# Tuning a nanobody against a clostridial excisionase-family protein

The target is a DNA-binding domain protein of the excisionase family, from Clostridia. The site combines hydrophobic helical surfaces with a loop near the N terminus, bordered by charged residues.

Target sequence: MRLGDLRDLPPFLTVEEAAELLRLKKRTAYDLVARGEIPSVRLGRFIRIPAASVIRMARLGELEEGGAGPEKHNS

Starting nanobody (VHH): QVQLQESGGGLVQAGGSLRLSCAASGTIFSILAMGWYRQAPGKERELVASINFLGIPEYADSVKGRFTISRDNAKNTVYLQMNSLKPEDTAVYYCAVRAITDTSTGRLREYWGQGTQVTVSS

Computed backbone of the complex, before any changes:
């Protein structure tokens, strides 16, 4: 196994950053945001996606049917 | 530590099929996407297919209609069904997992398998 690039997520993502993160075409990401399927907030005139919301959504999908309940032990 | 267990590669005649599997285990918090990349000799590694936690796949144009990616969330396993294989599909195929490993920092990591050889003879 090899590790890829290590990155810290910013607390808020642009729609394009969310698209790259989730392996989505840019148009698809904008559509999902517009429909509320990717959570967003308004910060002034800008639409931003809270990284914590994406992480929570990904965890809920894993927990539905025996998703890898993470071991939170530092090893 | 995250482990990726790849299987399903091999030698097949053109027009044939193979099914690749990759199971992720270890200390993984949230898997954002899983998928497959390939690298032929003398070429750069390229995306073949990926599927994110929303169930939305992405395919390279060269494999659309022939390859299907799917995910078993209960097993953190991704599958690549490869049909109508061509000699041009010959490569080492690498499983890749994009995951959040620490919720307090939002730390994102890419994990890669050791690769499995797929050889398509004419």

Every structure and binding effect here is calculated, and nothing has been measured. Numbering runs sequentially along each chain, without an antibody scheme. Each variant is built on, and compared with, the best design so far, called the incumbent.

## CDR1 and CDR2 against the target's helices

The first variant changes binder phenylalanine 29 to tyrosine and proline 57 to alanine. Phe29 only grazes target Arg59 and Glu62, and Pro57 has no lasting contact. Predicted binding is stronger, and this becomes the incumbent. Tyr29 rests against target Ile55 and Arg59, and binder Ser30 settles onto Ala58 and Arg59, although binder Arg98 loses its salt bridge to target Glu20. Better seating of CDR1 may explain the gain, but Ala57, though out of contact, could contribute through the backbone.

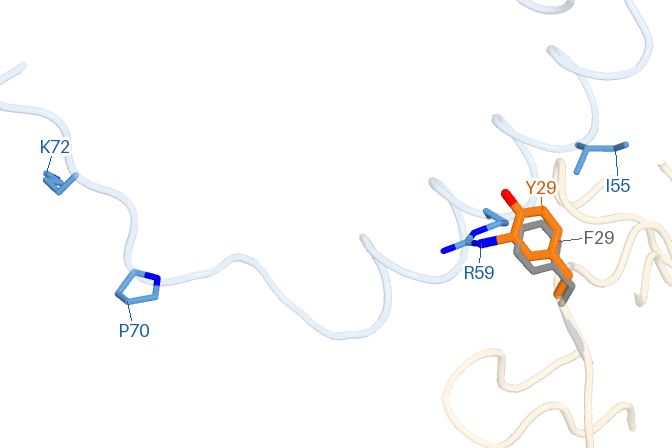
Phenylalanine 29 to tyrosine near target Ile55 and Arg59, with the old side chain gray, the new one orange and target residues blue. Here and below, any dashes link polar atoms that lie close in one sampled model; the text goes by what most predictions agree on, which may be fewer bonds.

Next come phenylalanine 53 to asparagine and arginine 98 to glutamate. Phe53 sits among target Leu22, Val54, Met57 and Ala58, while Arg98 hydrogen-bonds to the backbone of Glu20 and Leu21. Predicted binding is much weaker, with no reliable placement of the binder. Either a polar group in a greasy patch or the loss of those hydrogen bonds could be responsible.

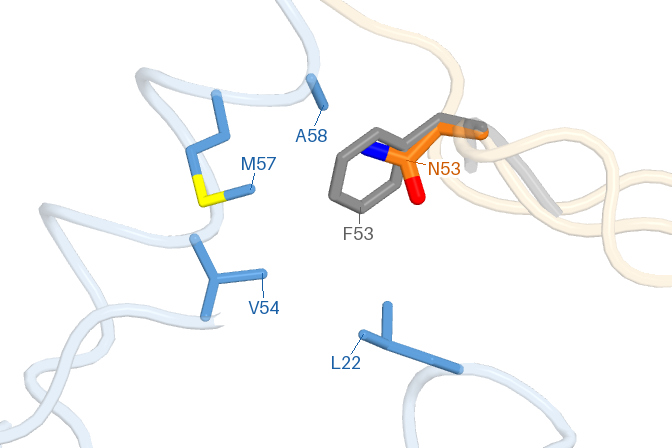
Phenylalanine 53 to asparagine, overlaid on the earlier pose, with target Leu22, Val54, Met57 and Ala58.

Another pair is serine 50 to tryptophan and phenylalanine 53 to leucine. Ser50 touches target Arg23, and Phe53 occupies that same hydrophobic patch. The calculation strongly disfavors this variant and finds no convincing arrangement. Tryptophan may crowd Arg23, or leucine may underfill the patch.

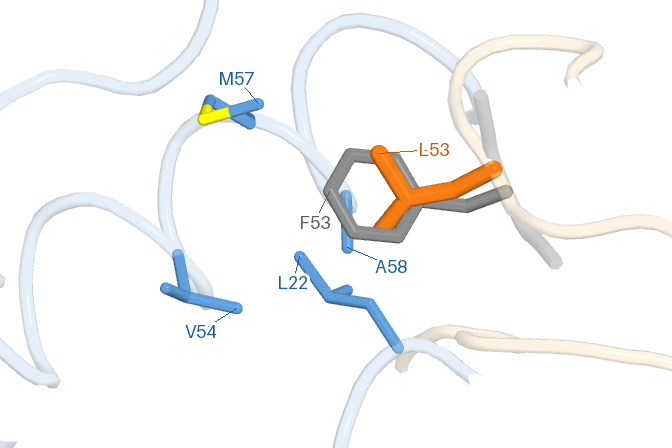
Phenylalanine 53 to leucine beside target Leu22, Val54, Met57 and Ala58.

## CDR3 and CDR1 among the charged residues

Tyrosine 29 to asparagine is combined with arginine 107 to lysine. Tyr29 lies on target Ile55 and Arg59, and Arg107 on Leu6. Predicted binding is essentially unchanged, so the incumbent stays. Asn29 merely brushes Glu62, but Lys107 keeps Leu6 and pairs with Asp8, and binder Arg98 regains its bridge to Glu20. Gains and losses may cancel.

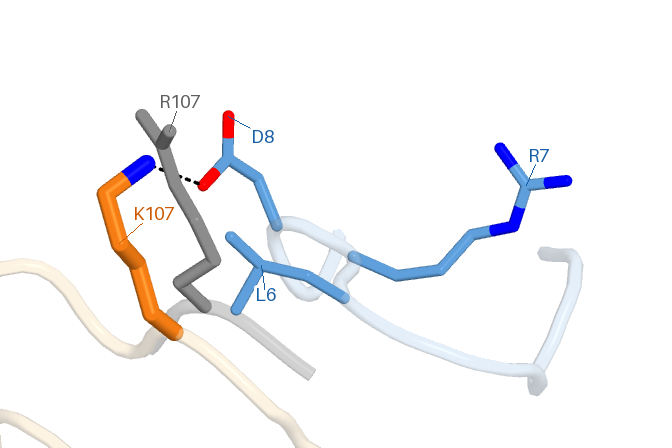
Arginine 107 to lysine with target Leu6, Arg7 and Asp8.

Glutamate 110 to tyrosine alters a residue in only light contact with target Leu3, Gly4 and Asp5. The predicted effect is strongly negative, and the complex is no longer well defined. Such faint contacts don't explain this, though the acid may help offset nearby arginines.

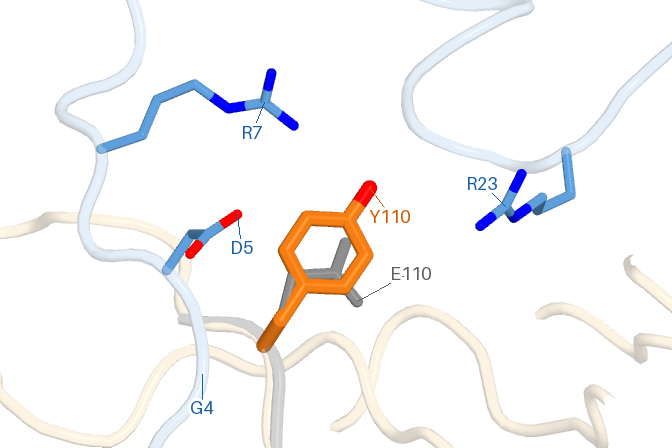
Glutamate 110 to tyrosine, overlaid on the earlier pose, with target Gly4, Asp5, Arg7 and Arg23.

The following variant returns tyrosine 29 to phenylalanine and changes arginine 98 to leucine. Tyr29 contacts target Ile55 and Arg59, and Arg98 bonds to the Glu20 and Leu21 backbone. It is expected to be a much weaker binder, with no dependable pose. The starting design docks with Phe29, so suspicion falls on Leu98.

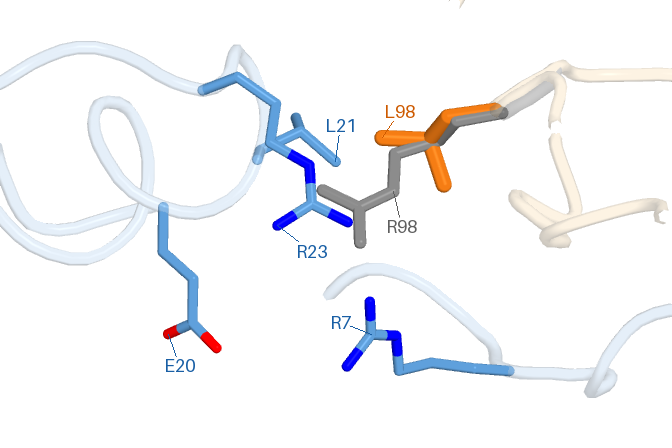
Arginine 98 to leucine, overlaid on the earlier pose, with target Arg7, Glu20, Leu21 and Arg23.

Serine 30 to arginine comes with arginine 109 to tyrosine. Ser30 lies against target Ala58 and Arg59, and Arg109 against Leu6. Predicted binding is weaker. Tyr109 keeps Leu6, while Arg30 reaches Glu62 but puts its positive charge beside target Arg59. The pose shifts and binder Tyr29 leaves Ile55. Repulsion is a plausible cause, although neither mutation is isolated.

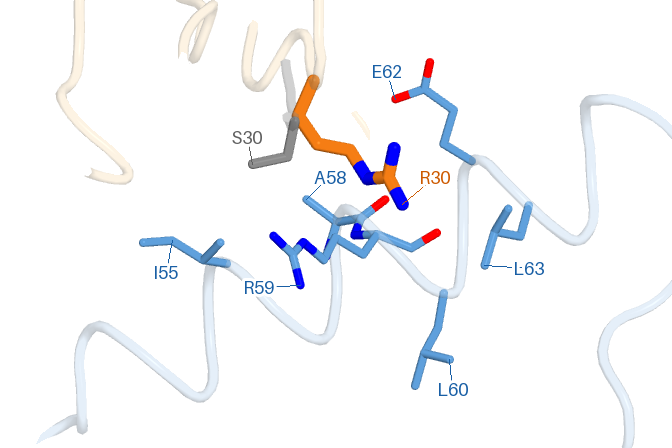
Serine 30 to arginine near target Ala58, Arg59 and Glu62.

Isoleucine 100 to leucine is paired with glutamate 110 to tyrosine. Ile100 rests on target Ile55, and Glu110 skims Leu3, Gly4 and Asp5. This variant is heavily disfavored by the calculation. The binder docks differently, with Tyr110 against target Leu60, Glu62 and Leu63, and Leu100 away from Ile55. Tyr110 is already damaging alone, so little can be concluded about Leu100.

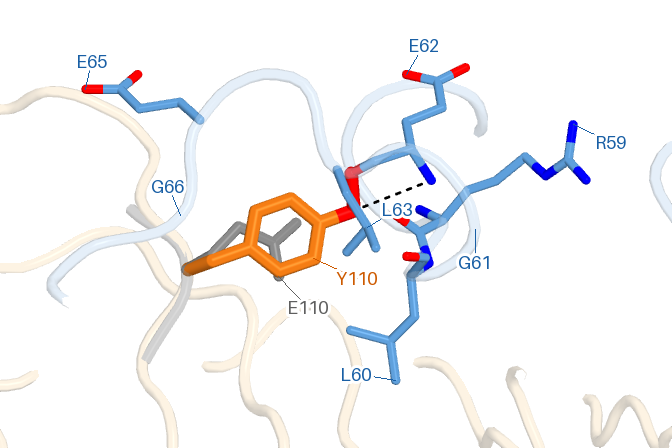
Glutamate 110 to tyrosine near target Leu60, Glu62 and Leu63, with the old binder overlaid on the new pose.

Now arginine 98 to leucine appears by itself. Besides bonding to the target's Glu20 and Leu21 backbone, Arg98 leans on Leu21 and sits close to the like-charged Arg23. Predicted binding is far weaker. Leu98 still touches Leu21 but cannot make those hydrogen bonds. Further along CDR3, Arg107 and Arg109 lose target Leu6, and Leu108 loses its backbone bond to Arg7. Arg98 seems to anchor the loop, which outweighs any repulsion.

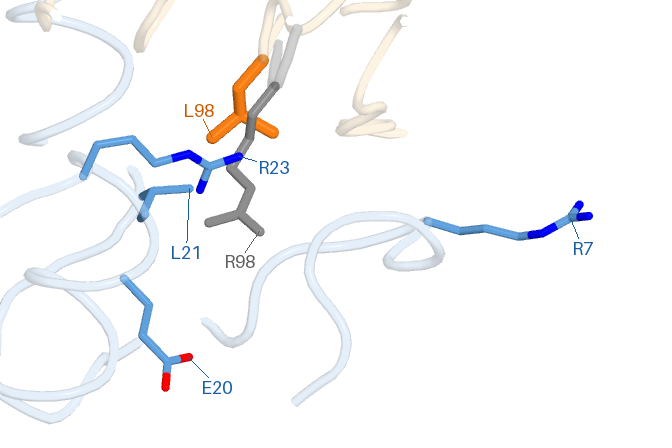
Arginine 98 to leucine with target Arg7, Glu20, Leu21 and Arg23.

## Around target Leu22 and Ile55

Asparagine 52 to tyrosine replaces a side chain that hydrogen-bonds to the backbone of target Leu22. The predicted effect is sharply negative, and no trustworthy pose emerges. A short amide probably fits here in a way that a long aromatic ring cannot.

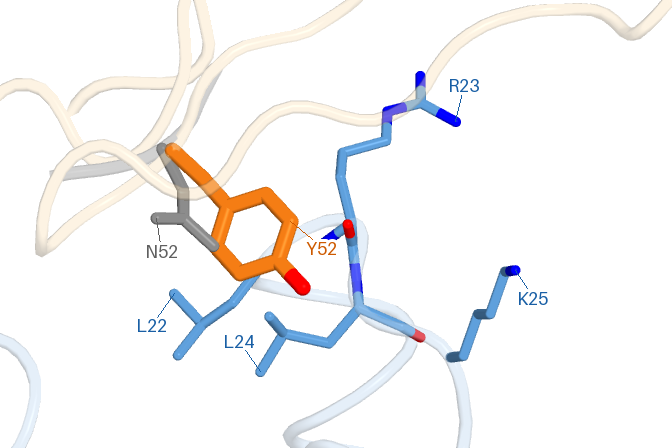
Asparagine 52 to tyrosine, overlaid on the earlier pose, with target Leu22, Arg23, Leu24 and Lys25.

Leucine 32 to isoleucine reshapes the binder's contact with target Leu21. The calculation shows no real preference, and Leu32 is kept. Ile32 touches both Leu21 and Leu22, suggesting that either aliphatic shape serves.

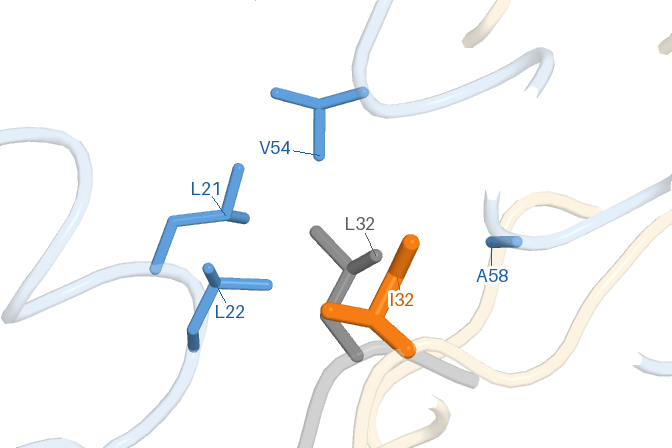
Leucine 32 to isoleucine with target Leu21, Leu22, Val54 and Ala58.

Then phenylalanine 53 to tryptophan joins glycine 106 to methionine. Phe53 covers target Leu22, Val54, Met57 and Ala58, while Gly106 lightly contacts Arg7, Asp8, Leu9 and Ile55. The variant is expected to be a far weaker binder, and its position is uncertain. Tryptophan may be too large for the patch, but methionine could share the blame.

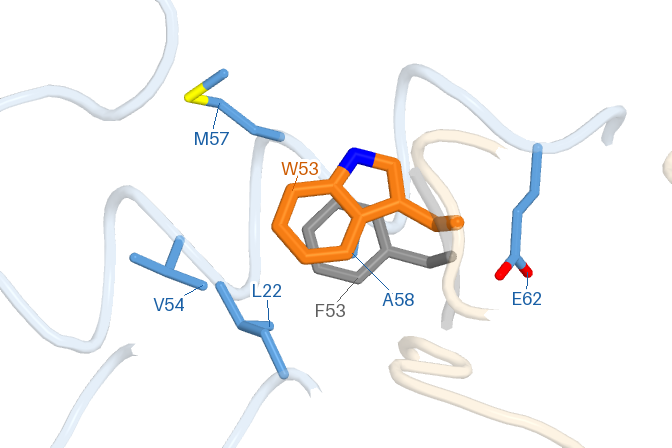
Phenylalanine 53 to tryptophan with target Leu22, Val54, Met57 and Ala58.

Tyrosine 29 to isoleucine removes the ring lying on target Ile55 and Arg59. Predicted binding is weaker. Ile29 keeps only Arg59, and binder Arg107 and Arg109 come off target Leu6. Losing Ile55 cannot be the whole explanation, since the Asn29 variant also loses it and, with Lys107, holds level.

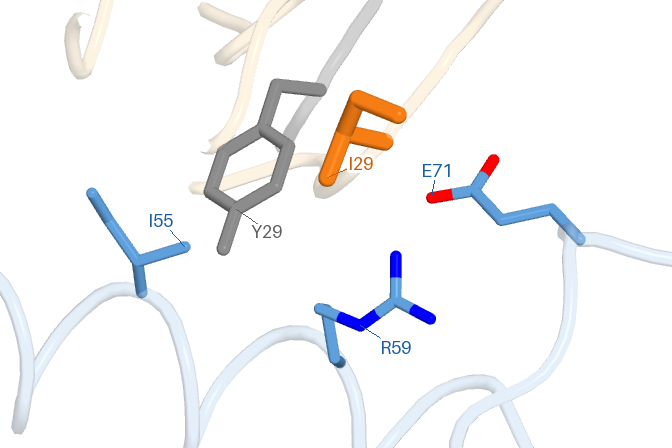
Tyrosine 29 to isoleucine near target Ile55, Arg59 and Glu71.

Leucine 54 to threonine changes a residue that only brushes target Leu22, Leu32, Ile38 and Met57. The calculation disfavors it by a wide margin. Thr54 makes no persistent contact, and binder Arg107 and Arg109 again lose Leu6. Leucine's loose cover of this hydrophobic surface may matter more than it appears.

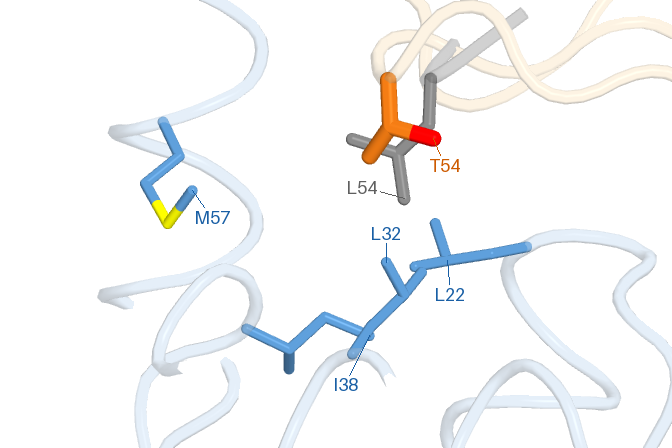
Leucine 54 to threonine with target Leu22, Leu32, Ile38 and Met57.

## The flanks of Leu22 and the N-terminal loop

Isoleucine 56 to tyrosine is tried with glycine 106 to histidine. Ile56 contacts target Leu24 and Leu32, and Gly106 grazes Arg7 through Leu9 and Ile55. The predicted effect is positive, making this the incumbent. Tyr56 keeps both leucines, adds Thr28, hydrogen-bonds to Arg35 and meets the target's tail at Lys72 through Asn74. The neighboring CDR2 backbone also bonds to Lys72. His106 lies against Ala52 and Ile55 and makes a backbone bond with Leu9. Both mutations enlarge the interface, so either or both could account for the gain.

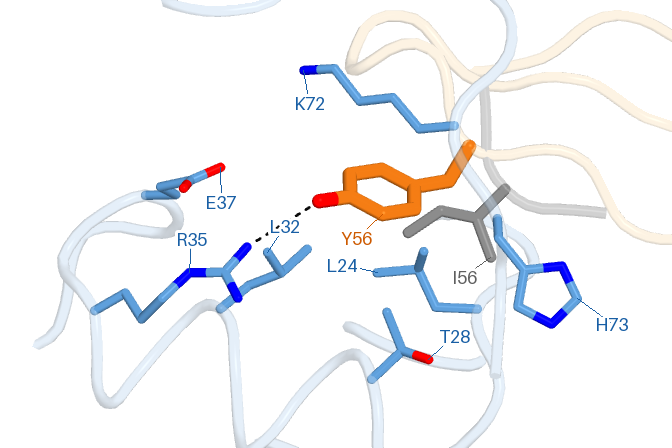
Isoleucine 56 to tyrosine with target Leu24, Thr28, Leu32, Arg35, Lys72 and His73.

Alanine 33 to valine enlarges a residue that scarcely reaches target Arg23. The variant is expected to be a stronger binder and takes over as incumbent. Val33 fits against Leu22 and Arg23, probably filling a small gap with its extra methyl groups.

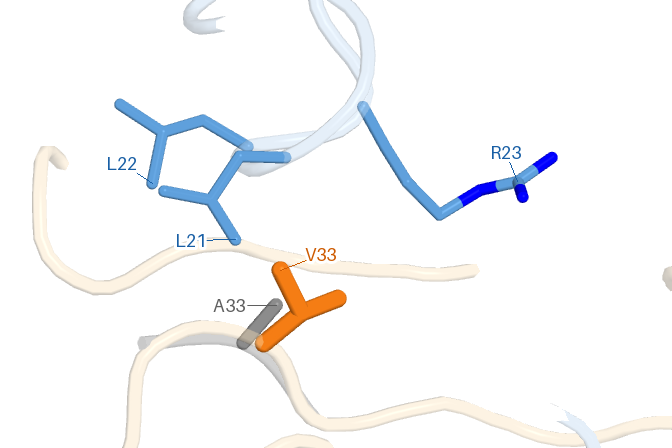
Alanine 33 to valine with target Leu21, Leu22 and Arg23.

Leucine 32 to lysine accompanies arginine 107 to phenylalanine. Leu32 rests on target Leu21, while Arg107 now forms a salt bridge with Asp8 and lies near Arg7. Predicted binding is much weaker, with no credible docking, so the incumbent stands. Placing a charge on a hydrophobic surface and removing an ion pair are both plausible causes.

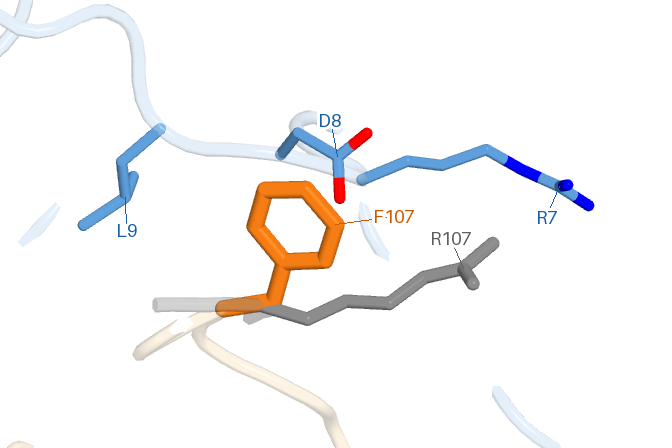
Arginine 107 to phenylalanine, overlaid on the earlier pose, with target Arg7, Asp8 and Leu9.

## What the target wants from a binder

The best design carries Tyr29, Val33, Tyr56, Ala57 and His106. Its interface is confidently modelled, and its predicted binding is much stronger than that of the starting nanobody.

Final sequence: QVQLQESGGGLVQAGGSLRLSCAASGTIYSILVMGWYRQAPGKERELVASINFLGYAEYADSVKGRFTISRDNAKNTVYLQMNSLKPEDTAVYYCAVRAITDTSTHRLREYWGQGTQVTVSS

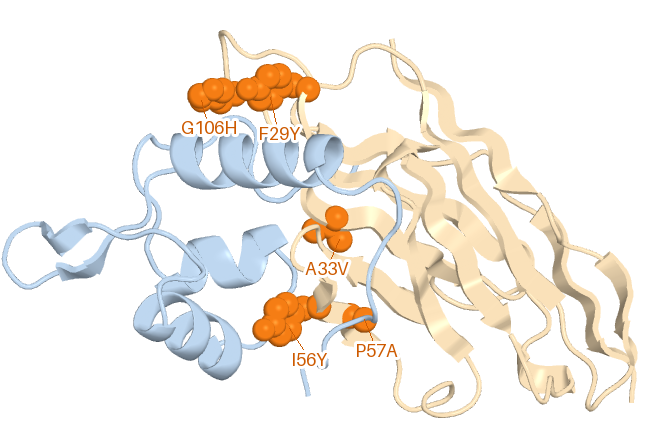
The final complex, with the target pale blue, the binder pale orange and side chains that differ from the start as orange spheres.

The predictions favor hydrophobic cover around target Leu21 and Leu22: leucine or isoleucine at binder position 32, valine at 33, phenylalanine at 53 and leucine at 54. Every variant replacing Phe53 fares badly, though each carries a second mutation. Polar anchors sit alongside, with binder Asn52 and Arg98 bonding to the target backbone from Glu20 to Leu22. Glu110 is also worth keeping, for less obvious reasons.

At the edges, the calculation favors rings that add surface: Tyr29 and His106 by target Ile55, and Tyr56 between Leu24, Leu32 and the tail. All arrive in paired mutations, so their individual value is uncertain. A basic residue at binder position 107 suits target Asp8.

The clearest things to avoid, by these predictions, are tyrosine at binder position 52 or 110, leucine at 98, threonine at 54 and, less severely, isoleucine at 29. Paired variants also argue for caution with bulk at 50, charge at 32 and a positive side chain at 30, next to target Arg59.